The target is Stage 0 sporulation protein A homolog, from Eubacteriales.

Target sequence: MMMERERILLVEDSPDIVEIVALYLDDAGYSVSTANNYSQALQMVKENNYDLIILDIILPDATGYELCKKIREFMYCPIIFMSCLELEEDVIKALEFGGDDYIVKPARPKEIIARVRANLRRAKQYIHSHENYNRYVEFKDLILDTEEYTVSNCNKIVRITPLEFDILVYLLNSKGKKISYAELYENIWKTEAFDDYRTVKVHVSNLKNKLRIISNDKDIIINIRGEGYLLKV

Starting nanobody, numbered sequentially along the chain: QVQLQESGGGLVQAGGSLRLSCAASGSISSFDALGWYRQAPGKQRELVAVIPREGTNYADSVKGRFTISRDNAKNTVYLQMDSLRPEDTAVYYCNAIRKSWFSENYWGQGTQVTVSS

Structure prediction before any mutation:
Amino acid sequence: MMMERERILLVEDSPDIVEIVALYLDDAGYSVSTANNYSQALQMVKENNYDLIILDIILPDATGYELCKKIREFMYCPIIFMSCLELEEDVIKALEFGGDDYIVKPARPKEIIARVRANLRRAKQYIHSHENYNRYVEFKDLILDTEEYTVSNCNKIVRITPLEFDILVYLLNSKGKKISYAELYENIWKTEAFDDYRTVKVHVSNLKNKLRIISNDKDIIINIRGEGYLLKV
Amino acid sequence: QVQLQESGGGLVQAGGSLRLSCAASGSISSFDALGWYRQAPGKQRELVAVIPREGTNYADSVKGRFTISRDNAKNTVYLQMDSLRPEDTAVYYCNAIRKSWFSENYWGQGTQVTVSS
């Protein structure tokens, strides 16, 4: 009995880009559906289930940011932005609107496929933990709930994403050791970063902001400029 | 190789209006997106408004106050800025994108807008 191929929706209006990307994804063993604009993509997502969505920011009838925001109202599969917009603010905005990863075009086929596989793999593995599972992990004046993905103190509670959770746990287990951008990306995504660490930086920044809301110590995660991060013990 | 040149910037009192123009050295009808970005002192460049092939899209901070438009016959993109606030002070950049595998992304040199309180 053959397993059904994982289904990818590619939202892109350029025929050249659709042809190239769909070919790489089909060769890698994925079932690819395409949408050429915001309206078509939204209809397809409402009518079908997809394991992953690749989304351009520039679409003929709207931006991919607004589409991502709409999709997140009812679907939580990984969304990878793939766009010619390369400014740091564009990347930050895409990830803040609910994107899981970002690829600047043009990108190598190897990078596209690696990021798709990594995001599909991570989406399937949201659950903890290994054999010596503790639901609650204490650090500083905070408590991490590993089942609800919340961080709390006696007065406040904040929800974090599964990816922010993985980052936090990795830094906690590193016991104050400085972790490079590359090490963090490669251990969370289980693939190489291809020298693009913007995704890890945005997700760490989002996590830092959430921790800052509830912590008495405003600098729990420290950015070591040009090198990486550490969690204060 | 398309060149973009902004004009229409200047000093204006809060609550006032300005109209920015961006003249292209070639046809703008072939672009997949035309837009305006801005950069305030000490901040990163941010999207203000964009015209994809259909419709318009605006940053939340400028919705209802700014209007982007295009005139293909004049190869010009406009940004009408009404009800200006001191926080709108920035250098405004015209942007044009032609999508392909090797996407073409063109920027103007920028025009200064200063809104006094």
């Amino acid at each position: 009995m053959m397993m059904e191929r994982e289904r990818i929706l590619l939202v892109e209006d350029s025929p050249d880009i659709v042809e190239i990307v769909a070919l790489y994804l089909d060769d890698a063993g994925y079932s690819v559906s395409t949408a050429n604009n915001y309206s078509q993509a939204l209809q397809m997502v409402k009518e079908n289930n997809y394991d992953l969505i690749i989304l351009d920011i520039i679409l003929p009838d709207a931006t991919g940011y607004e589409l991502c925001k709409k999709i997140r109202e009812f679907m939580y599969c990984p969304i990878i932005f793939m766009s010619c917009l390369e400014l740091e603010e564009d990347v930050i905005k895409a990830l803040e609107f609910g994107g899981d990863d970002y690829i600047v075009k043009p990108a190598r086929p190897k990078e596209i496929i690696a990021r798709v596989r990594a995001n599909l793999r991570r989406a399937k593995q949201y659950i903890h933990s290994h054999e010596n599972y503790n639901r609650y992990v204490e650090f500083k004046d905070l408590i991490l709930d590993t089942e609800e993905y919340t961080v709390s103190n006696c007065n406040k509670i904040v929800r974090i994403t599964p990816l922010e959770f993985d980052i936090l746990v990795y830094l906690l287990n590193s016991k104050g050791k400085k972790i490079s951008y590359a090490e963090l990306y490669e251990n969370i995504w289980k693939t190489e970063a291809f020298d693009d660490y913007r995704t890890v930086k945005v997700h760490v920044s989002n996590l830092k902001n959430k921790l800052r809301i509830i912590s008495n110590d405003k600098d729990i995660i420290i950015n070591i400029r040009g090198e990486g991060y550490l969690l204060k013990v | 190789q398309v060149q973009l040149q902004e004009s229409g910037g200047g000093l204006v009192q809060a609550g006032g209006s300005l109209r920015l123009s961006c003249a292209a050295s070639g046809s703008i009808s072939s672009f997949d997106a035309l837009g305006w970005y801005r950069q305030a002192p000490g901040k990163q460049r941010e999207l203000v408004a964009v015209i994809p092939r259909e419709g318009t899209n605006y940053a939340d901070s400028v919705k209802g106050r700014f209007t982007i438009s295009r005139d293909n016959a004049k190869n010009t993109v406009y940004l009408q800025m009404d009800s200006l606030r001191p926080e709108d002070t920035a250098v405004y950049y015209c942007n044009a994108i032609r999508k392909s595998w090797f996407s073409e992304n063109y920027w103007g040199q920028g025009t200064q807008v200063t809104v006094s309180s």

All structures and binding effects described here are computed predictions, not measurements.

## Position 54

What does E54T do in the nanobody's CDR2? Glu54 has no contacts to assign, because the starting design cannot be placed reliably on the target. Predicted binding is unchanged. Removing this negative charge leaves the placement uncertain, and the starting design remains the parent for the next candidate.

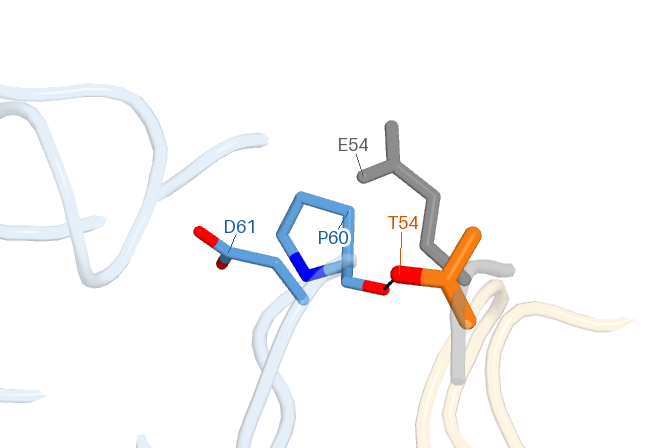
E54T near target Pro60 and Asp61, with the old side chain gray, the new one orange and target residues blue. These views use one predicted model apiece and draw its polar contacts as dashes; the discussion ignores those that don't recur across predictions.

## Position 53

How does R53W fare next door, where Arg53 also has no known partner? The candidate ranks lower in the predictions and is dropped. It too lacks a dependable pose, so contacts cannot explain the result.

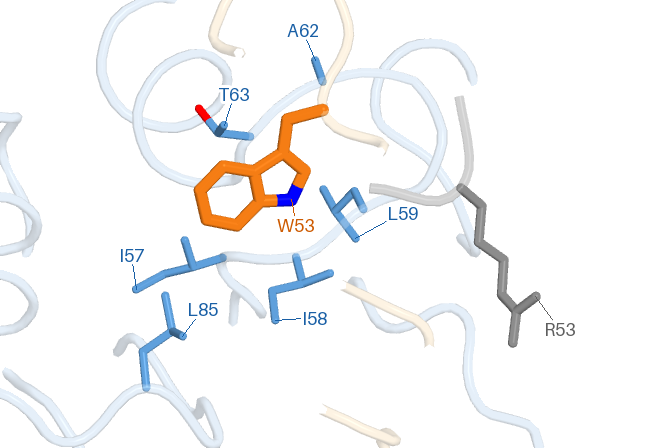
R53W near target Ile58, Leu59 and Leu85, with the old binder laid onto the new pose.

## Positions 52, 99 and 101

What if P52I in CDR2 joins K99L and W101Y in CDR3? None of the original residues has an established contact. Predicted affinity is lower, and the parent stays. The binding mode is still unresolved, and no single mutation can be blamed.

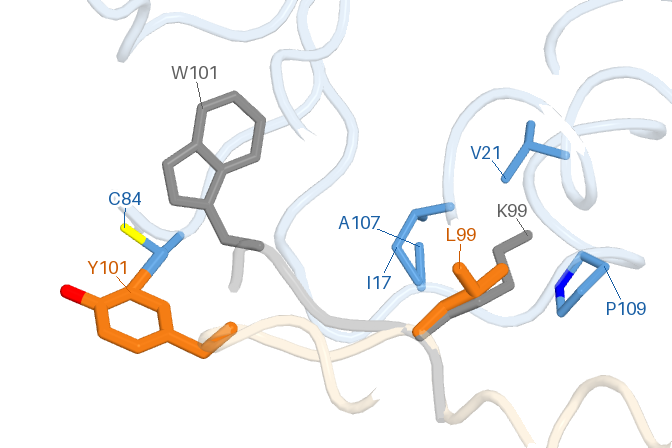
K99L and W101Y near target Ile17, Val21 and Cys84, with the old binder laid onto the new pose.

## Positions 53, 99 and 100

What comes of R53K, K99R and S100R, at three sites with no defined partners? This set is expected to reduce affinity and is discarded. It swaps two basic side chains and adds a third without settling the nanobody anywhere.

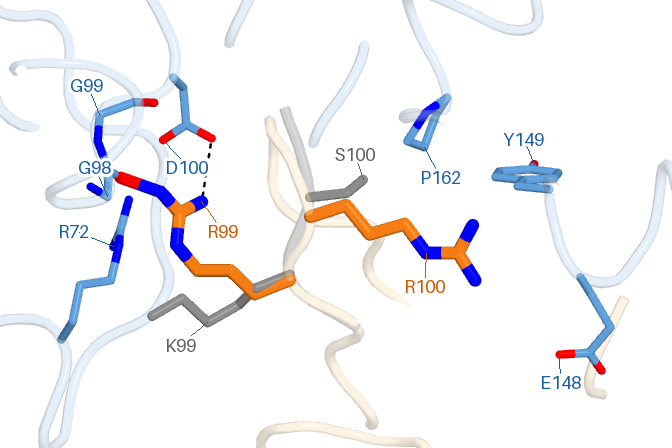
K99R and S100R near target Asp100, Glu148 and Tyr149, with the old binder laid onto the new pose.

## Position 105

Does N105F matter in CDR3, where Asn105 has no assignable contact? The model ranks the candidate level with the parent, which stays. The new ring does rest against target Cys84, but that contact apparently adds too little.

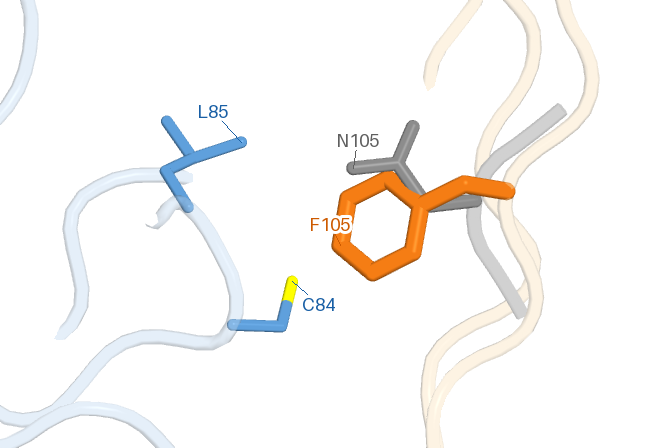
N105F beside target Cys84 and Leu85.

## Positions 32, 57 and 99

What happens with D32R, N57Q and K99Y, one in each CDR? The parent's uncertain placement gives no partners for the old residues. By the model, this candidate is less likely to bind, so it is set aside. Its own placement is uncertain too, leaving the cause open.

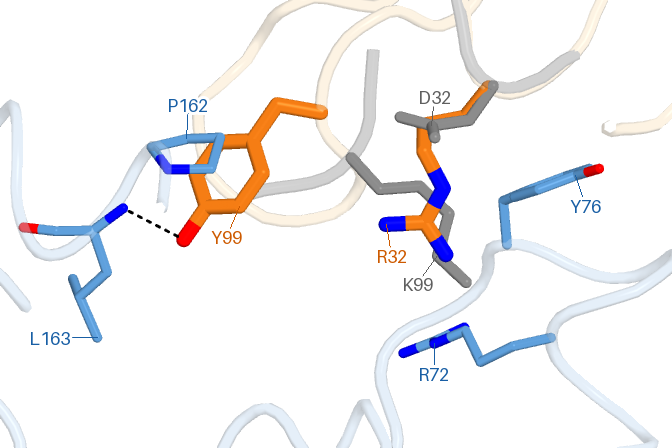
K99Y and D32R near target Arg72, Tyr76 and Pro162, with the old binder laid onto the new pose.

## Position 57

What about N57S alone, shortening a CDR2 asparagine with no known partner? Predicted binding is improved, and this candidate becomes the parent. The nanobody now has a credible pose, with Ser57 hydrogen-bonding to Glu66 on a target helix. The short side chain probably puts its hydroxyl at a suitable distance from the carboxylate.

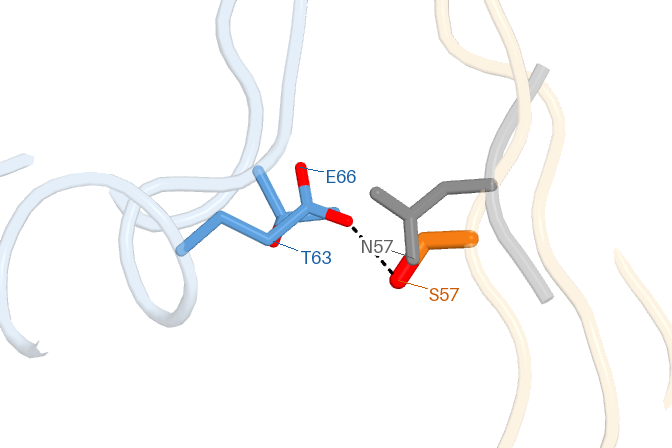
N57S beside target Thr63 and Glu66.

## Position 104

Does E104S make a difference, given that Glu104 in CDR3 makes no lasting contact with the target? Predicted affinity holds steady, and the mutation is not kept. Ser104 finds no partner either, which may be why. Elsewhere, nanobody Ile97 meets target Cys84 without evident benefit.

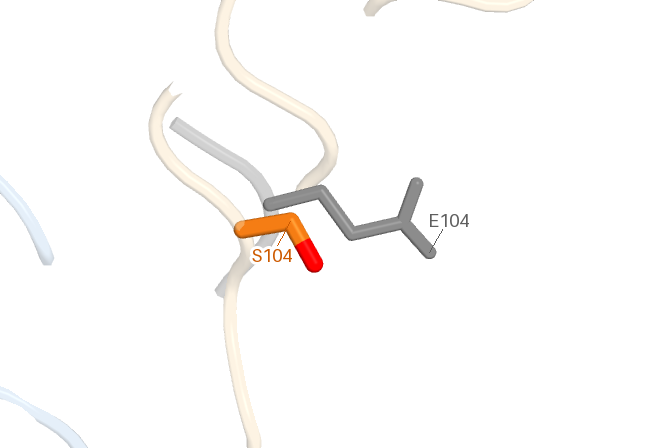
E104S, with no target residue close enough to be drawn.

## Position 52

In CDR2, Pro52 lies against target Pro60, so what follows from P52L? Predicted affinity is much higher, making this the new parent. Leu52 packs against Ala62 in the same target loop, and nanobody Ile97 reaches Cys84. That second contact also arose with E104S, so the likelier explanation is leucine's longer hydrophobic reach, or a backbone freed from proline's ring.

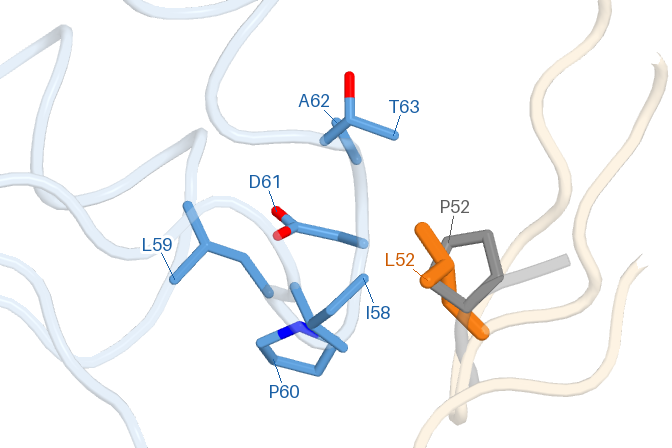
P52L beside the target stretch from Ile58 to Thr63.

## Positions 33, 54 and 102

How do A33F, E54K and F102P act together? In CDR1, Ala33 touches target Ile58. Glu54 lies against target Pro60 and Asp61, with a backbone-to-backbone hydrogen bond to Pro60, and Phe102 in CDR3 rests on target Pro106.

The combination is expected to enhance affinity, and all three mutations carry forward. Phe33 spans target Ile58 and Leu85, while Lys54 and Pro102 keep their predecessors' contacts. Nanobody Trp101 now packs against target Lys105, although nanobody Lys99 also comes near that like charge. Fuller hydrophobic packing and a positive charge beside target Asp61 could both help, but this candidate cannot separate them.

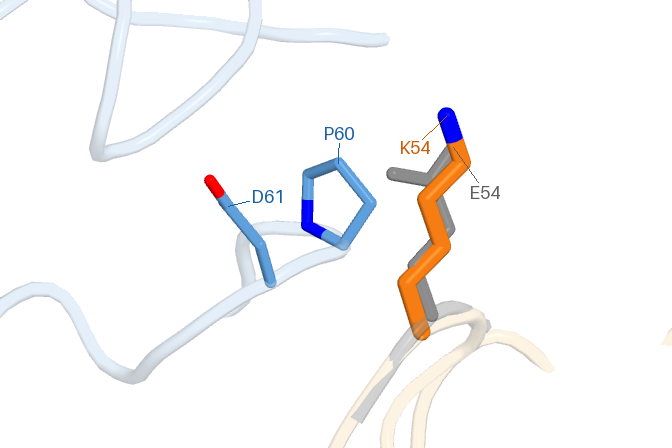
E54K beside target Pro60 and Asp61.

## Positions 33, 97 and 102

What is the effect of F33W, I97K and P102D? Phe33 covers target Ile58 and Leu85, Ile97 in CDR3 meets Ile58 and Cys84, and Pro102 sits on Pro106.

Predicted binding is reduced, so the parent stands. Trp33 additionally reaches target Ile57 and Thr63, Lys97 trades Cys84 for Leu85, and Asp102 only grazes Pro106. Nanobody Arg45 loses target Leu87, and Trp101 loses target Lys105. Placing two charges against nonpolar surfaces may cost more than a larger ring can supply.

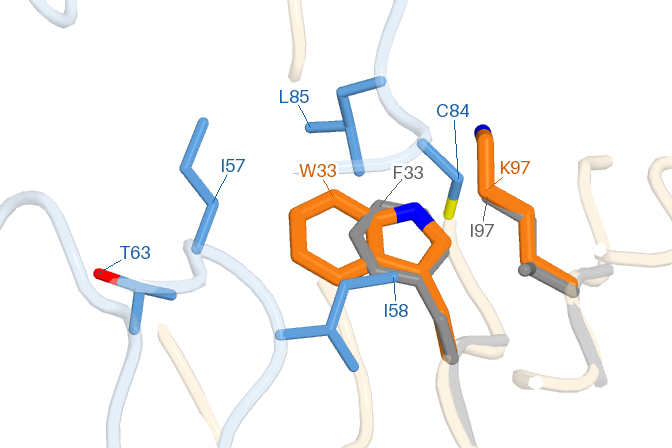
F33W and I97K near target Ile58, Cys84 and Leu85.

## Positions 33, 99 and 100

Where do F33Y, K99V and S100G lead? Phe33 has its two hydrophobic partners, and Ser100 just brushes target Ile17. Lys99 forms salt bridges with target Glu12, Asp13 and Asp56, packs against Ile58 and hydrogen-bonds to its backbone.

The model ranks this candidate lower, and it is dropped. Tyr33 and Gly100 preserve the old contacts, but Val99 keeps only the packing on Ile58. Leaving the acidic cluster without its positive partner is the likeliest cause, though it is not isolated.

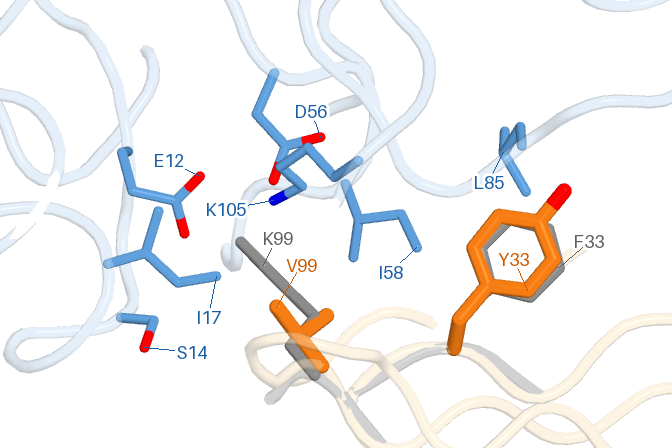
K99V and F33Y near target Glu12, Asp56, Ile58 and Leu85.

## Position 33

What does F33A alone do, restoring alanine where the ring touches target Ile58 and Leu85? Predicted affinity is lower, so Phe33 stays. Ala33 reaches only Ile58, and the hydrogen bond from framework Tyr37 to target Asp90 disappears. The ring thus contributes in its own right, probably by bridging the two hydrophobic side chains.

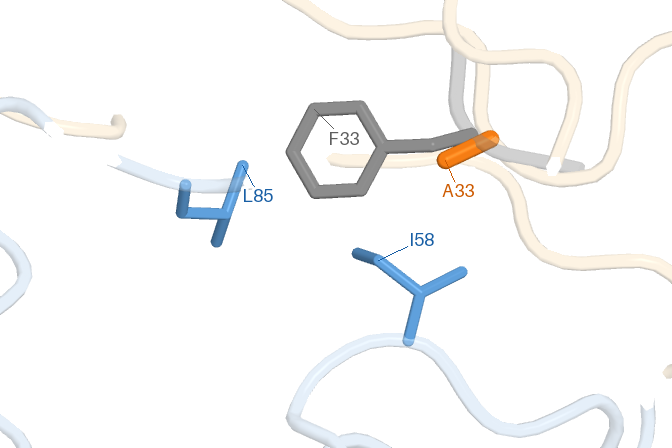
F33A beside target Ile58 and Leu85.

## Positions 33, 53 and 97

How does the parent respond to F33L, R53W and I97D? Phe33 and Ile97 share target Ile58 and reach Leu85 and Cys84 respectively, while Arg53 leans on Pro60.

This candidate is far less likely to bind, by the model, and is discarded. It can no longer be placed reliably. An aspartate on a hydrophobic patch near target acids is a plausible cause, but R53W was also unfavorable earlier, and the smaller Leu33 may contribute.

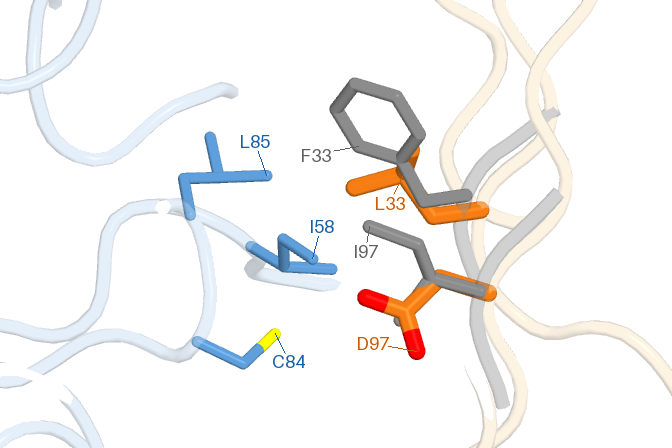
I97D and F33L near target Ile58, Cys84 and Leu85, with the variant laid onto the earlier design's pose.

## Positions 52, 99 and 105

What results from three amide side chains, L52N, K99N and N105Q? Leu52 packs against target Ala62 and Thr63, Lys99 engages the acidic cluster, and Asn105 skims Cys84.

Predicted binding is sharply reduced, and the parent is retained. The nanobody adopts another pose: Asn52 hydrogen-bonds to target Asp27, Asn99 contacts Tyr24, Arg108 and Lys110, and Gln105 meets Ile20. Losing hydrophobic packing and salt bridges together probably undoes the original fit.

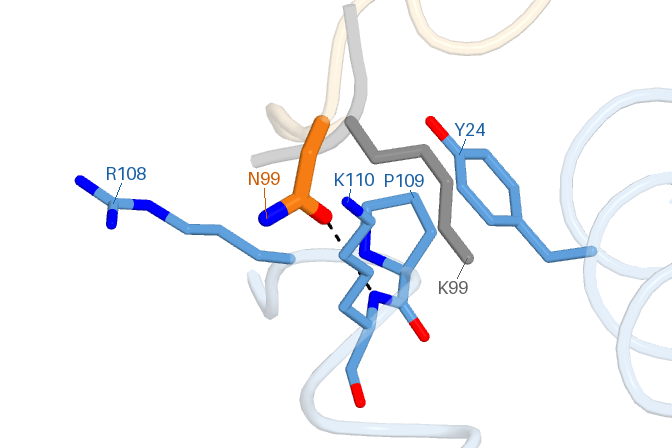
K99N near target Tyr24, Arg108 and Lys110, with the old binder laid onto the new pose.

## Position 33 and lysine

What does F33K do to the ring's place on target Ile58 and Leu85? It is expected to reduce affinity and is not kept. Like alanine, Lys33 touches Ile58 but misses Leu85, suggesting that a flexible, charged chain is a poor substitute for a broad nonpolar face.

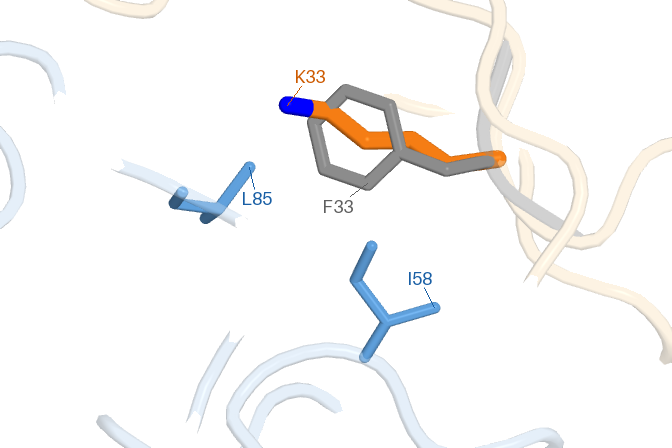
F33K beside target Ile58 and Leu85.

## What the target wants

The best design carries A33F, P52L, E54K, N57S and F102P. It has a confidently modelled interface and ranks far above the start in predicted binding.

Final sequence: QVQLQESGGGLVQAGGSLRLSCAASGSISSFDFLGWYRQAPGKQRELVAVILRKGTSYADSVKGRFTISRDNAKNTVYLQMDSLRPEDTAVYYCNAIRKSWPSENYWGQGTQVTVSS

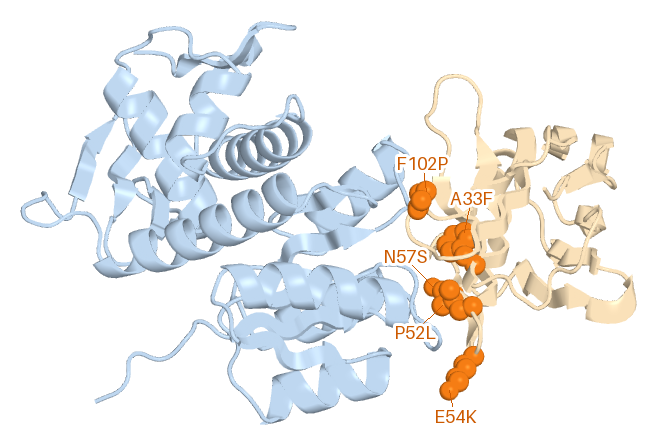
The final complex, with the target pale blue, the binder pale orange and side chains that differ from the start as orange spheres.

The predictions favor nonpolar side chains against the target's loops: Phe33 across Ile58 and Leu85, Leu52 on Ala62 and Thr63, and Ile97 on Ile58 and Cys84. They also favor a small hydroxyl at nanobody position 57, facing target Glu66. Single mutations support the choices at 33, 52 and 57.

Lys99 appears well suited to target Glu12, Asp13 and Asp56. Every candidate replacing it ranks lower, though each carries other mutations. Lys54 and Pro102 belong to a favored combination, with their separate worth unknown.

Nanobody Trp101 covers target Ile17, Ile20, Val21, Lys105 and Pro106, while framework Tyr37, Arg45 and Trp107 gather around target Leu87. The predictions argue against alanine or lysine at nanobody position 33 and tryptophan at 53, and more tentatively against charging position 97 or removing the charge at 99.